Tuning a nanobody against a Moraxella plasmid stabilization protein

The nanobody covers a helical surface of its target, a plasmid stabilization protein from Moraxella, where leucines and alanines lie among acidic side chains. Every structure here is modelled, and every effect on binding is a computed judgement of the interface rather than a measurement.

Target sequence: MSTHSVYGVIYTQTAQDDLEQIALFYAQTADLTVVELILGRIDSAVMTLEQMPRRCQAVQFDTKGRDIRKLSIPKTPIIAYFEIIQQTVYILKIEHGKADQRHLFEYL

Starting nanobody: QVQLQESGGGLVQAGGSLRLSCAASGHTSSIITAGWFRQAPGKEREFVGAILWKFPVSSYADSVKDRFTISRDNAKNTVYLEMNNLKPEDTAVYYCAAKDFSGYPSDDEDSYAYWGQGTQVTVSS

The predicted pose of the binder on its target:
Amino acid sequence: MSTHSVYGVIYTQTAQDDLEQIALFYAQTADLTVVELILGRIDSAVMTLEQMPRRCQAVQFDTKGRDIRKLSIPKTPIIAYFEIIQQTVYILKIEHGKADQRHLFEYL
Amino acid sequence: QVQLQESGGGLVQAGGSLRLSCAASGHTSSIITAGWFRQAPGKEREFVGAILWKFPVSSYADSVKDRFTISRDNAKNTVYLEMNNLKPEDTAVYYCAAKDFSGYPSDDEDSYAYWGQGTQVTVSS
């Protein structure tokens, strides 16, 4: 029997709060099916990190030695930032792409 | 596996109010949307409204939009349907339903994987 290396994927509390803000942002039209679509795209993309999460580029700003990587969510302006610790991917932040990336992790 | 159980149905006079509850158990973390459907005798089951499981975003069928409100109690894994200004036309069996990320984003009942047994609401004139 062969096995493939599979990573756990965990949304941190900060990432969960970010999901709520994204849901509320898209809900301004009260269109629930659009919000379902956006959340589904985020989750589908994030779950691909179970396989080969180091394929994603590291961020360009100074992270004080942490290996923080980014994943663009297809068909959205949304980016997920994550860190790999042992066999677990931790989703640290989920933001629209206009956020100032240098300040995203000052309090982490 | 998710189990859903409705409660709160009954007999009410036209113009009255009633609140239905839907308690969820099992793997509730997989739920993304909870919905309410209803079926009158001899008619097809129809969409009433839905709410996201984790966020306060809801939508409603046009026929109930200004009279019904869906809300959620996170601590109890429970969704509510508050029905106001009830009409005889609202008489039906009301069903709670839920879907996970595999569900198609639509109001169609085929997108919902989990269903309760239903609770009867009867509105008399």

Residues are numbered sequentially along each chain, not by an antibody scheme. Each mutant is made from and compared with the parent sequence, meaning the best design so far. Substitutions are always in the binder, whose three binding loops are CDR1, CDR2 and CDR3.

1. What do L52V, P56Q and F101Y do together? In CDR2, L52 rests on target L32 and P56 on target L24, while F101 in CDR3 covers target L39, G40 and D43. Result: The predicted effect is strongly negative, and the mutant cannot be placed reliably on the target. A shorter leucine contact or the loss of a rigid proline may unsettle CDR2, but no single substitution can be blamed.

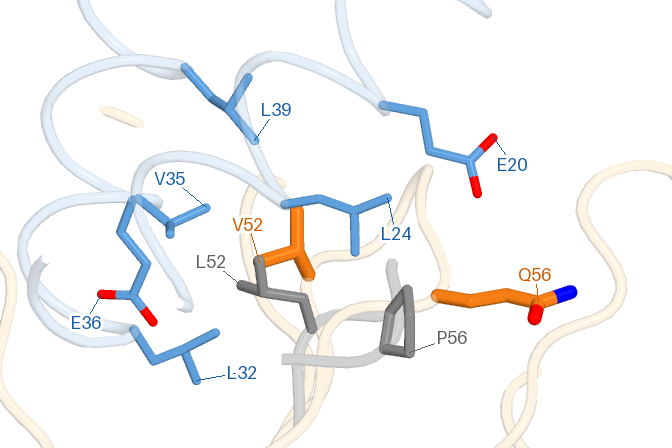
L52V and P56Q near target L24, L32 and E36, with old side chains in gray, new ones in orange and target residues in blue. Here and below, any dashes link polar atoms that lie close in one sampled model; the description keeps to bonds found in a majority of the models.

2. How does a mutant with S58W, S59A and F101H fare? Both CDR2 serines only graze target L32, and F101 lies against target L39, G40 and D43. Result: It is predicted to bind far worse, with no dependable binding arrangement. Tryptophan may be too bulky, or histidine too polar for the surface around target L39.

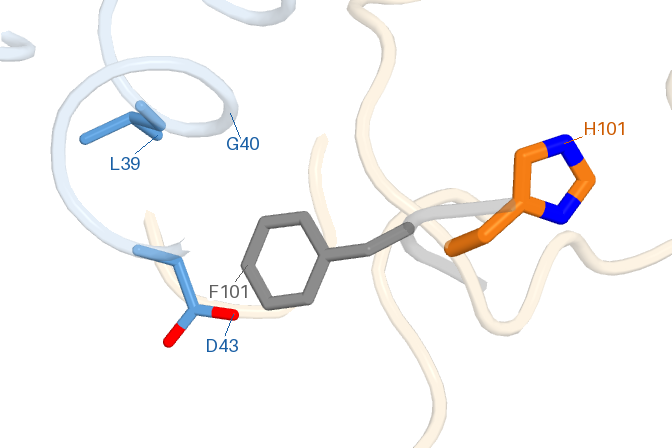
F101H laid onto the parent's pose, beside target L39, G40 and D43.

3. What happens with I51A, S59M and F101M? I51 and S59 in CDR2 make marginal contact with target L32, while the F101 ring spans target L39, G40 and D43. Result: Predicted affinity falls sharply, and the binder's position becomes uncertain. Flexible methionine may be a poor replacement for a flat ring, though either CDR2 substitution could also matter.

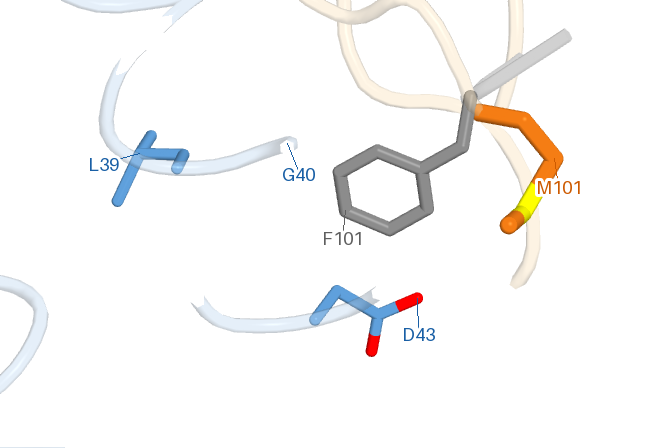
F101M overlaid on the parent's pose, with target L39, G40 and D43.

4. How does the binder respond to G103K, P105G and S106A in CDR3? G103 has no consistent target contact, and P105 and S106 just brush target T33 and E36. Result: The predicted effect is positive, and this mutant becomes the parent sequence. G105 makes a backbone hydrogen bond to target E36, while A106 makes them to target T33 and E36 and rests on target L32. Binder Y104 now lies against target E36 and L37, and binder K99 against target E36. Replacing proline frees a backbone NH and adds flexibility, which may let the loop settle around the glutamate, although the three substitutions are not separated.

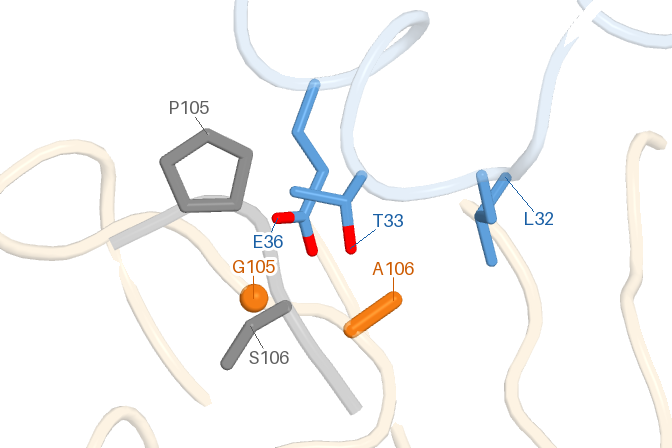
S106A and P105G near target L32, T33 and E36, with the old binder laid onto the new pose.

5. What follows from L52V, K99T and F101V? L52 touches target L32, K99 in CDR3 forms a salt bridge with target E36, and F101 covers target L39, G40 and D43. Result: This mutant is predicted to bind much worse, and no convincing complex emerges. All three side chains shrink and a positive charge disappears, so both packing and charge pairing probably suffer.

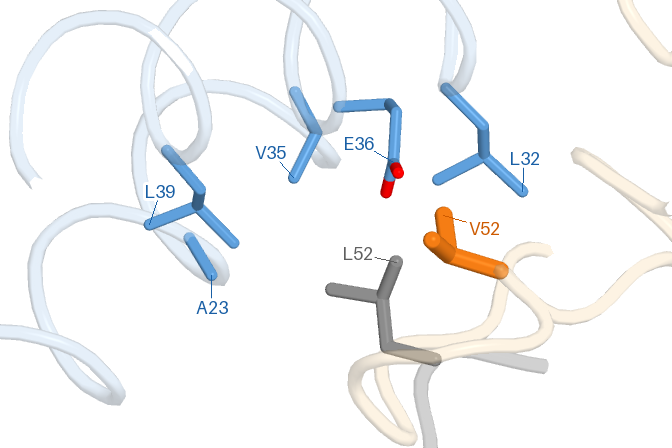
L52V among target A23, L32, V35, E36 and L39.

6. What about K99M, Y104H and A106P, all in CDR3? K99 pairs with target E36, and Y104 lies on target E36 and L37. A106 touches target L32 and has backbone hydrogen bonds to target T33 and E36. Result: Predicted affinity falls steeply, leaving no trustworthy placement. Methionine cannot form a salt bridge and proline has no backbone NH, so the hold on target E36 may weaken in two ways.

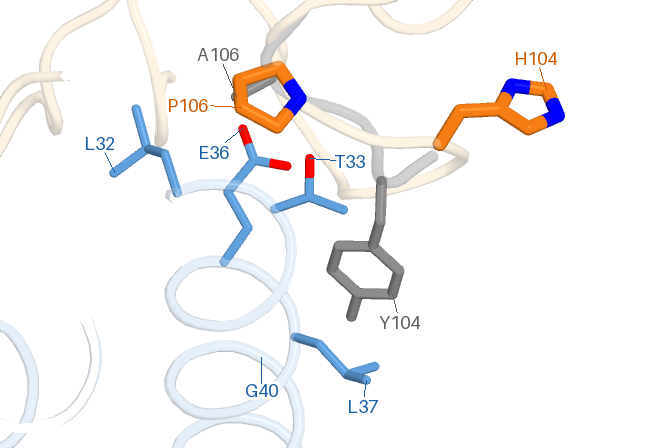
A106P and Y104H laid onto the parent's pose, near target L32, T33, E36 and L37.

7. What does G105L do alone? This CDR3 glycine makes a backbone hydrogen bond to target E36. Result: The predicted effect is large and negative, with no well-defined bound position. Leucine still has a backbone NH, so the likelier problem is that the loop needs glycine's small size or its unusual backbone angles.

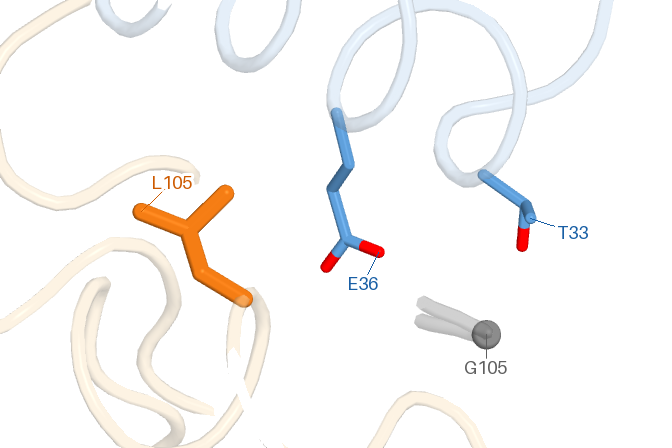
G105L overlaid on the parent's pose, beside target T33 and E36.

8. What does I32L do alone? Binder I32, in CDR1, sits against target E36. Result: Predicted affinity rises, and I32L joins the parent sequence. The new leucine keeps that contact and also reaches target L39. It is the same size as isoleucine but branches farther from the backbone, which probably suits the shape of this spot.

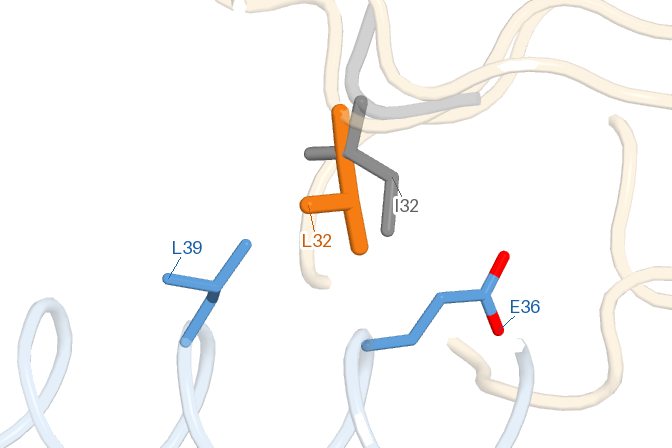
I32L beside target E36 and L39.

9. How do F101Y, S102G and Y104M play out in CDR3? F101 covers target L39, G40 and D43, S102 has no lasting contact, and Y104 lies on target E36, L37 and G40. Result: The mutant is predicted to bind better, and all three substitutions carry forward. Y101 retains target L39 and D43, G102 skims target G40, and M104 rests on target T33 and L37, while binder V57 leaves target L32. Methionine may mould to the helix while tyrosine preserves the ring contact, but the credit cannot be divided. Since F101Y is acceptable here, the CDR2 substitutions become the likelier cause of mutant 1's outcome.

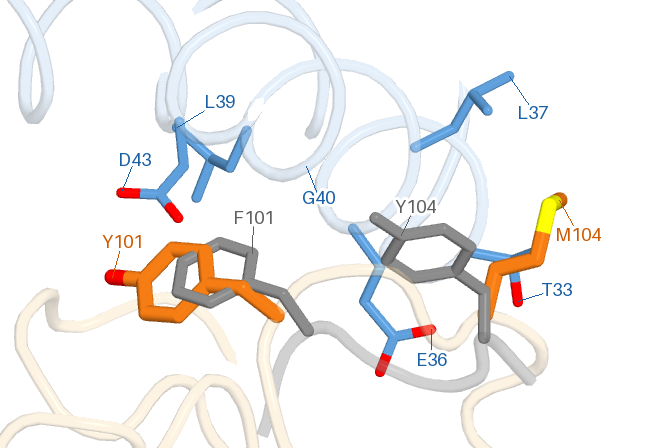
Y104M and F101Y with target T33, L37, L39 and D43.

10. What comes of K99R, Y101S and A106I? K99 pairs with target E36, Y101 lies on target L39 and D43, and A106 meets target L32, T33 and E36. Result: Predicted affinity falls a long way. R99 keeps the salt bridge, but S101 makes no stable contact. I106 touches the same target residues as alanine yet loses the backbone hydrogen bond to E36, and among other shifts binder L32 leaves target L39. Charge pairing apparently cannot make up for a missing ring and a disturbed loop.

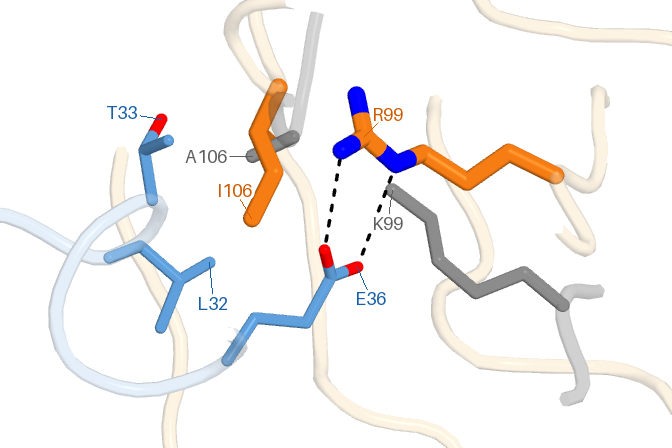
A106I and K99R near target L32, T33 and E36.

11. Where do T28I, K99M and A106P lead? T28 in CDR1 has no regular target contact, K99 pairs with target E36, and A106 has backbone hydrogen bonds to target T33 and E36. Result: The predicted effect is strongly negative, and the complex is too uncertain to read. K99M and A106P also appear in mutant 6, which casts suspicion on that pair without distinguishing between them.

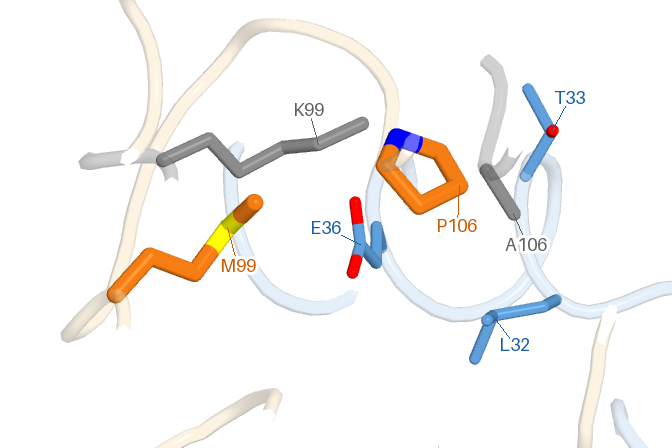
A106P and K99M near target L32, T33 and E36.

12. What is the effect of K103H, G105Q and A106S? K103 grazes target E36, G105 and A106 both make backbone hydrogen bonds to it, and A106 also meets target L32 and T33. Result: This mutant is predicted to bind worse. None of the new residues holds a steady contact, and binder M104 loses target T33, although binder Y101 gains target G40. This stretch of CDR3 seems to lift away, perhaps because position 105 now carries a side chain.

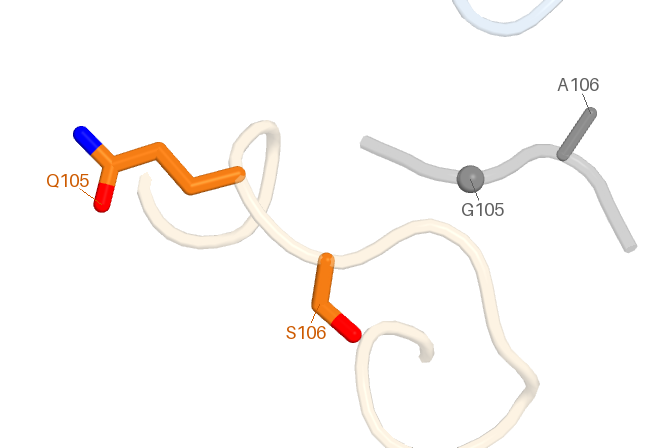
A106S and G105Q, with the old binder laid onto the new pose and no target residue near enough to draw.

13. How do V57I, S58N and G105Q compare with the parent sequence? In CDR2, V57 sits on target A23 and A27 and S58 brushes target L32, while G105 in CDR3 bonds to target E36. Result: A large fall in predicted affinity follows. I57 adds target L24 and N58 stays peripheral, but the backbone hydrogen bonds from position 105 to target E36 and from A106 to target T33 vanish. Losing the glycine is a plausible cause, in line with G105L.

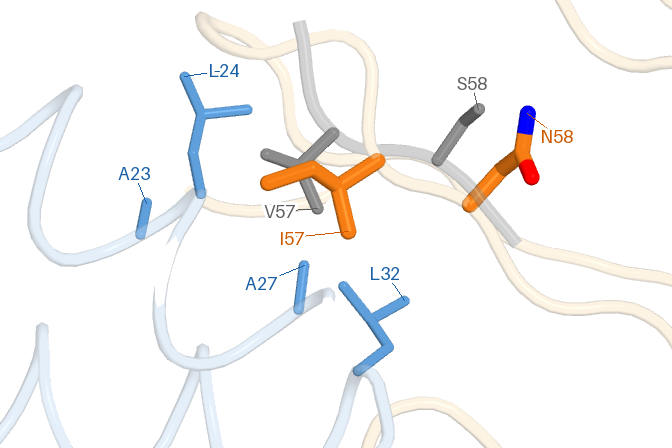
V57I and S58N with target A23, L24, A27 and L32.

14. What does A50Y do by itself? This CDR2 alanine makes only slight contact with target L32. Result: The mutant is predicted to bind far worse and finds no reliable placement. There are no new contacts to explain this, but the space may be too tight for a tyrosine ring.

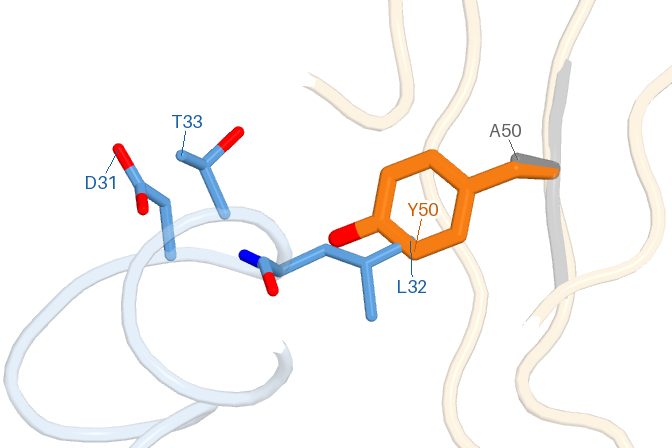
A50Y laid onto the parent's pose, near target D31, L32 and T33.

15. What happens with A50E, F55Y and M104V? A50 grazes target L32, F55 in CDR2 covers target L19, E20 and L39, and M104 rests on target T33 and L37. Result: The predicted effect is heavily negative. Y55 keeps the ring's contacts and adds target A23, and V104 touches target E36 and L37. E50 meets target L32 but brings a negative charge close to target E36, which loses its bond to binder G105. Repulsion is a likely contributor, though it is not isolated.

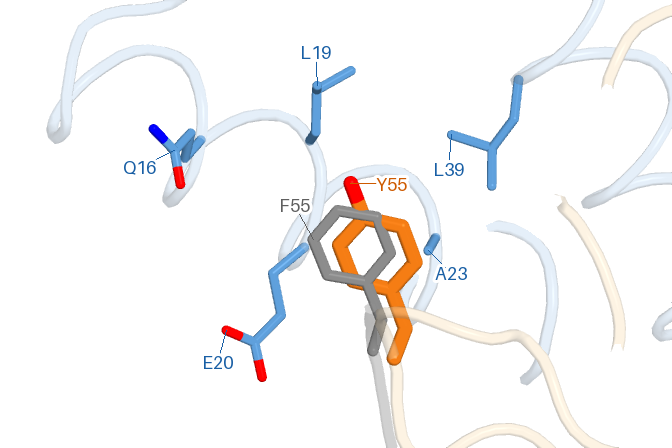
F55Y among target Q16, L19, E20, A23 and L39.

16. How does a mutant with T33Q, V57P and Y101E fare? Binder T33 in CDR1 hydrogen-bonds to target E36, V57 sits on target A23 and A27, and Y101 on target L39 and D43. Result: Predicted affinity falls greatly, with no credible bound arrangement. Glutamate may be repelled by target D43, proline may distort CDR2, and glutamine may be too long to keep threonine's hydrogen bond.

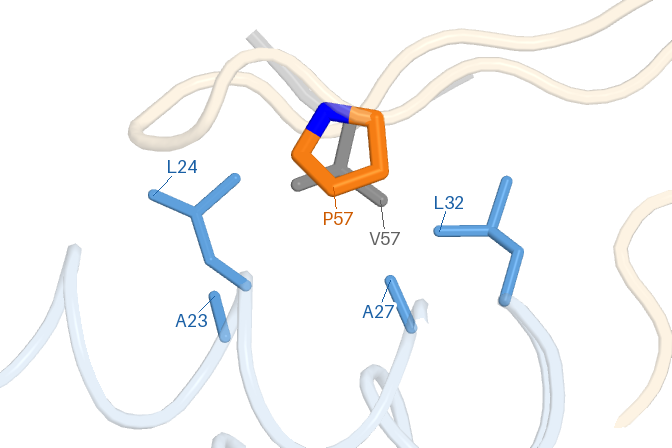
V57P overlaid on the parent's pose, with target A23, L24, A27 and L32.

17. What do L32Q, M104Y and A106S bring? Binder L32 touches target E36 and L39, M104 touches target T33 and L37, and A106 meets target L32, T33 and E36. Result: The mutant is predicted to bind worse. Q32 hydrogen-bonds to the backbone of target E36 but gives up target L39. Y104 trades target T33 for E36, S106 keeps alanine's contacts, and binder V57 loses target A27. The added polar bond probably does not repay the lost nonpolar packing.

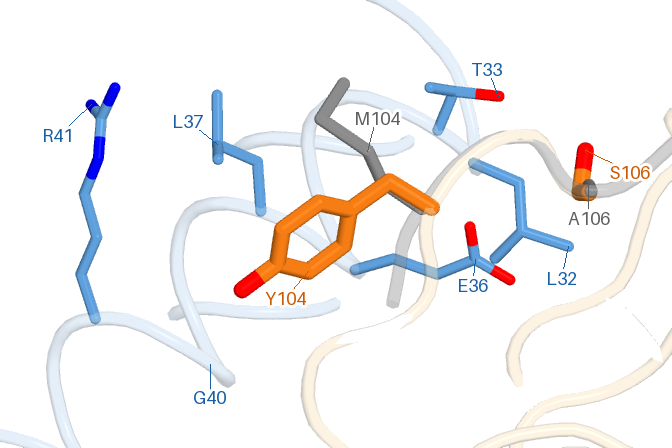
A106S and M104Y near target L32, T33, E36 and L37.

The best design overall is mutant 9, which carries I32L, F101Y, S102G, G103K, Y104M, P105G and S106A. It is predicted to bind far better than the starting nanobody, and its interface is modelled with confidence.

Final sequence: QVQLQESGGGLVQAGGSLRLSCAASGHTSSILTAGWFRQAPGKEREFVGAILWKFPVSSYADSVKDRFTISRDNAKNTVYLEMNNLKPEDTAVYYCAAKDYGKMGADDEDSYAYWGQGTQVTVSS

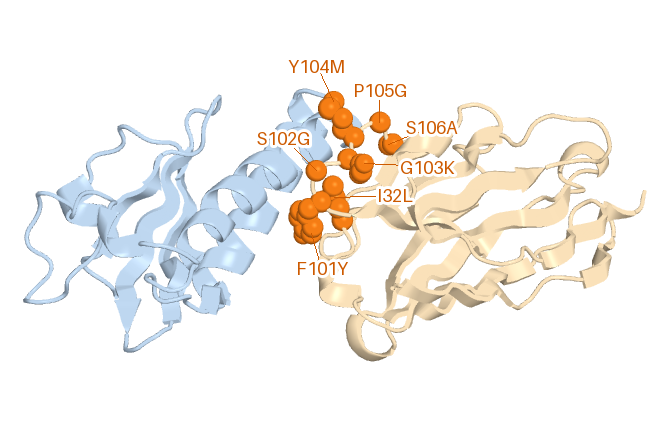
The whole final complex, with the target in pale blue, the binder in pale orange and side chains that differ from the start as orange spheres.

The predictions favor a binder that surrounds target E36 with complementary partners: a salt bridge from K99, a hydrogen bond from binder T33, and backbone hydrogen bonds from G105 and A106. Small residues suit that stretch of CDR3, with the clearest evidence for glycine at 105.

Around this polar centre, they favor well-fitted nonpolar side chains. Leucine at binder position 32 reaches target L39, a phenylalanine or tyrosine ring at 101 covers target L39 and D43, and methionine at 104 lies on target T33 and L37. In CDR2, L52 meets target L32 and L39, while F55, P56 and V57 cover the target helix from L19 to A27.

The predictions argue most directly against bulk at binder positions 50 and 105. With less certainty, because the substitutions come in groups, they also discourage acidic residues near target E36 or D43, an uncharged residue at binder position 99, a small one at 101, a shorter one at 52, a polar one at 32, and proline or isoleucine at 106.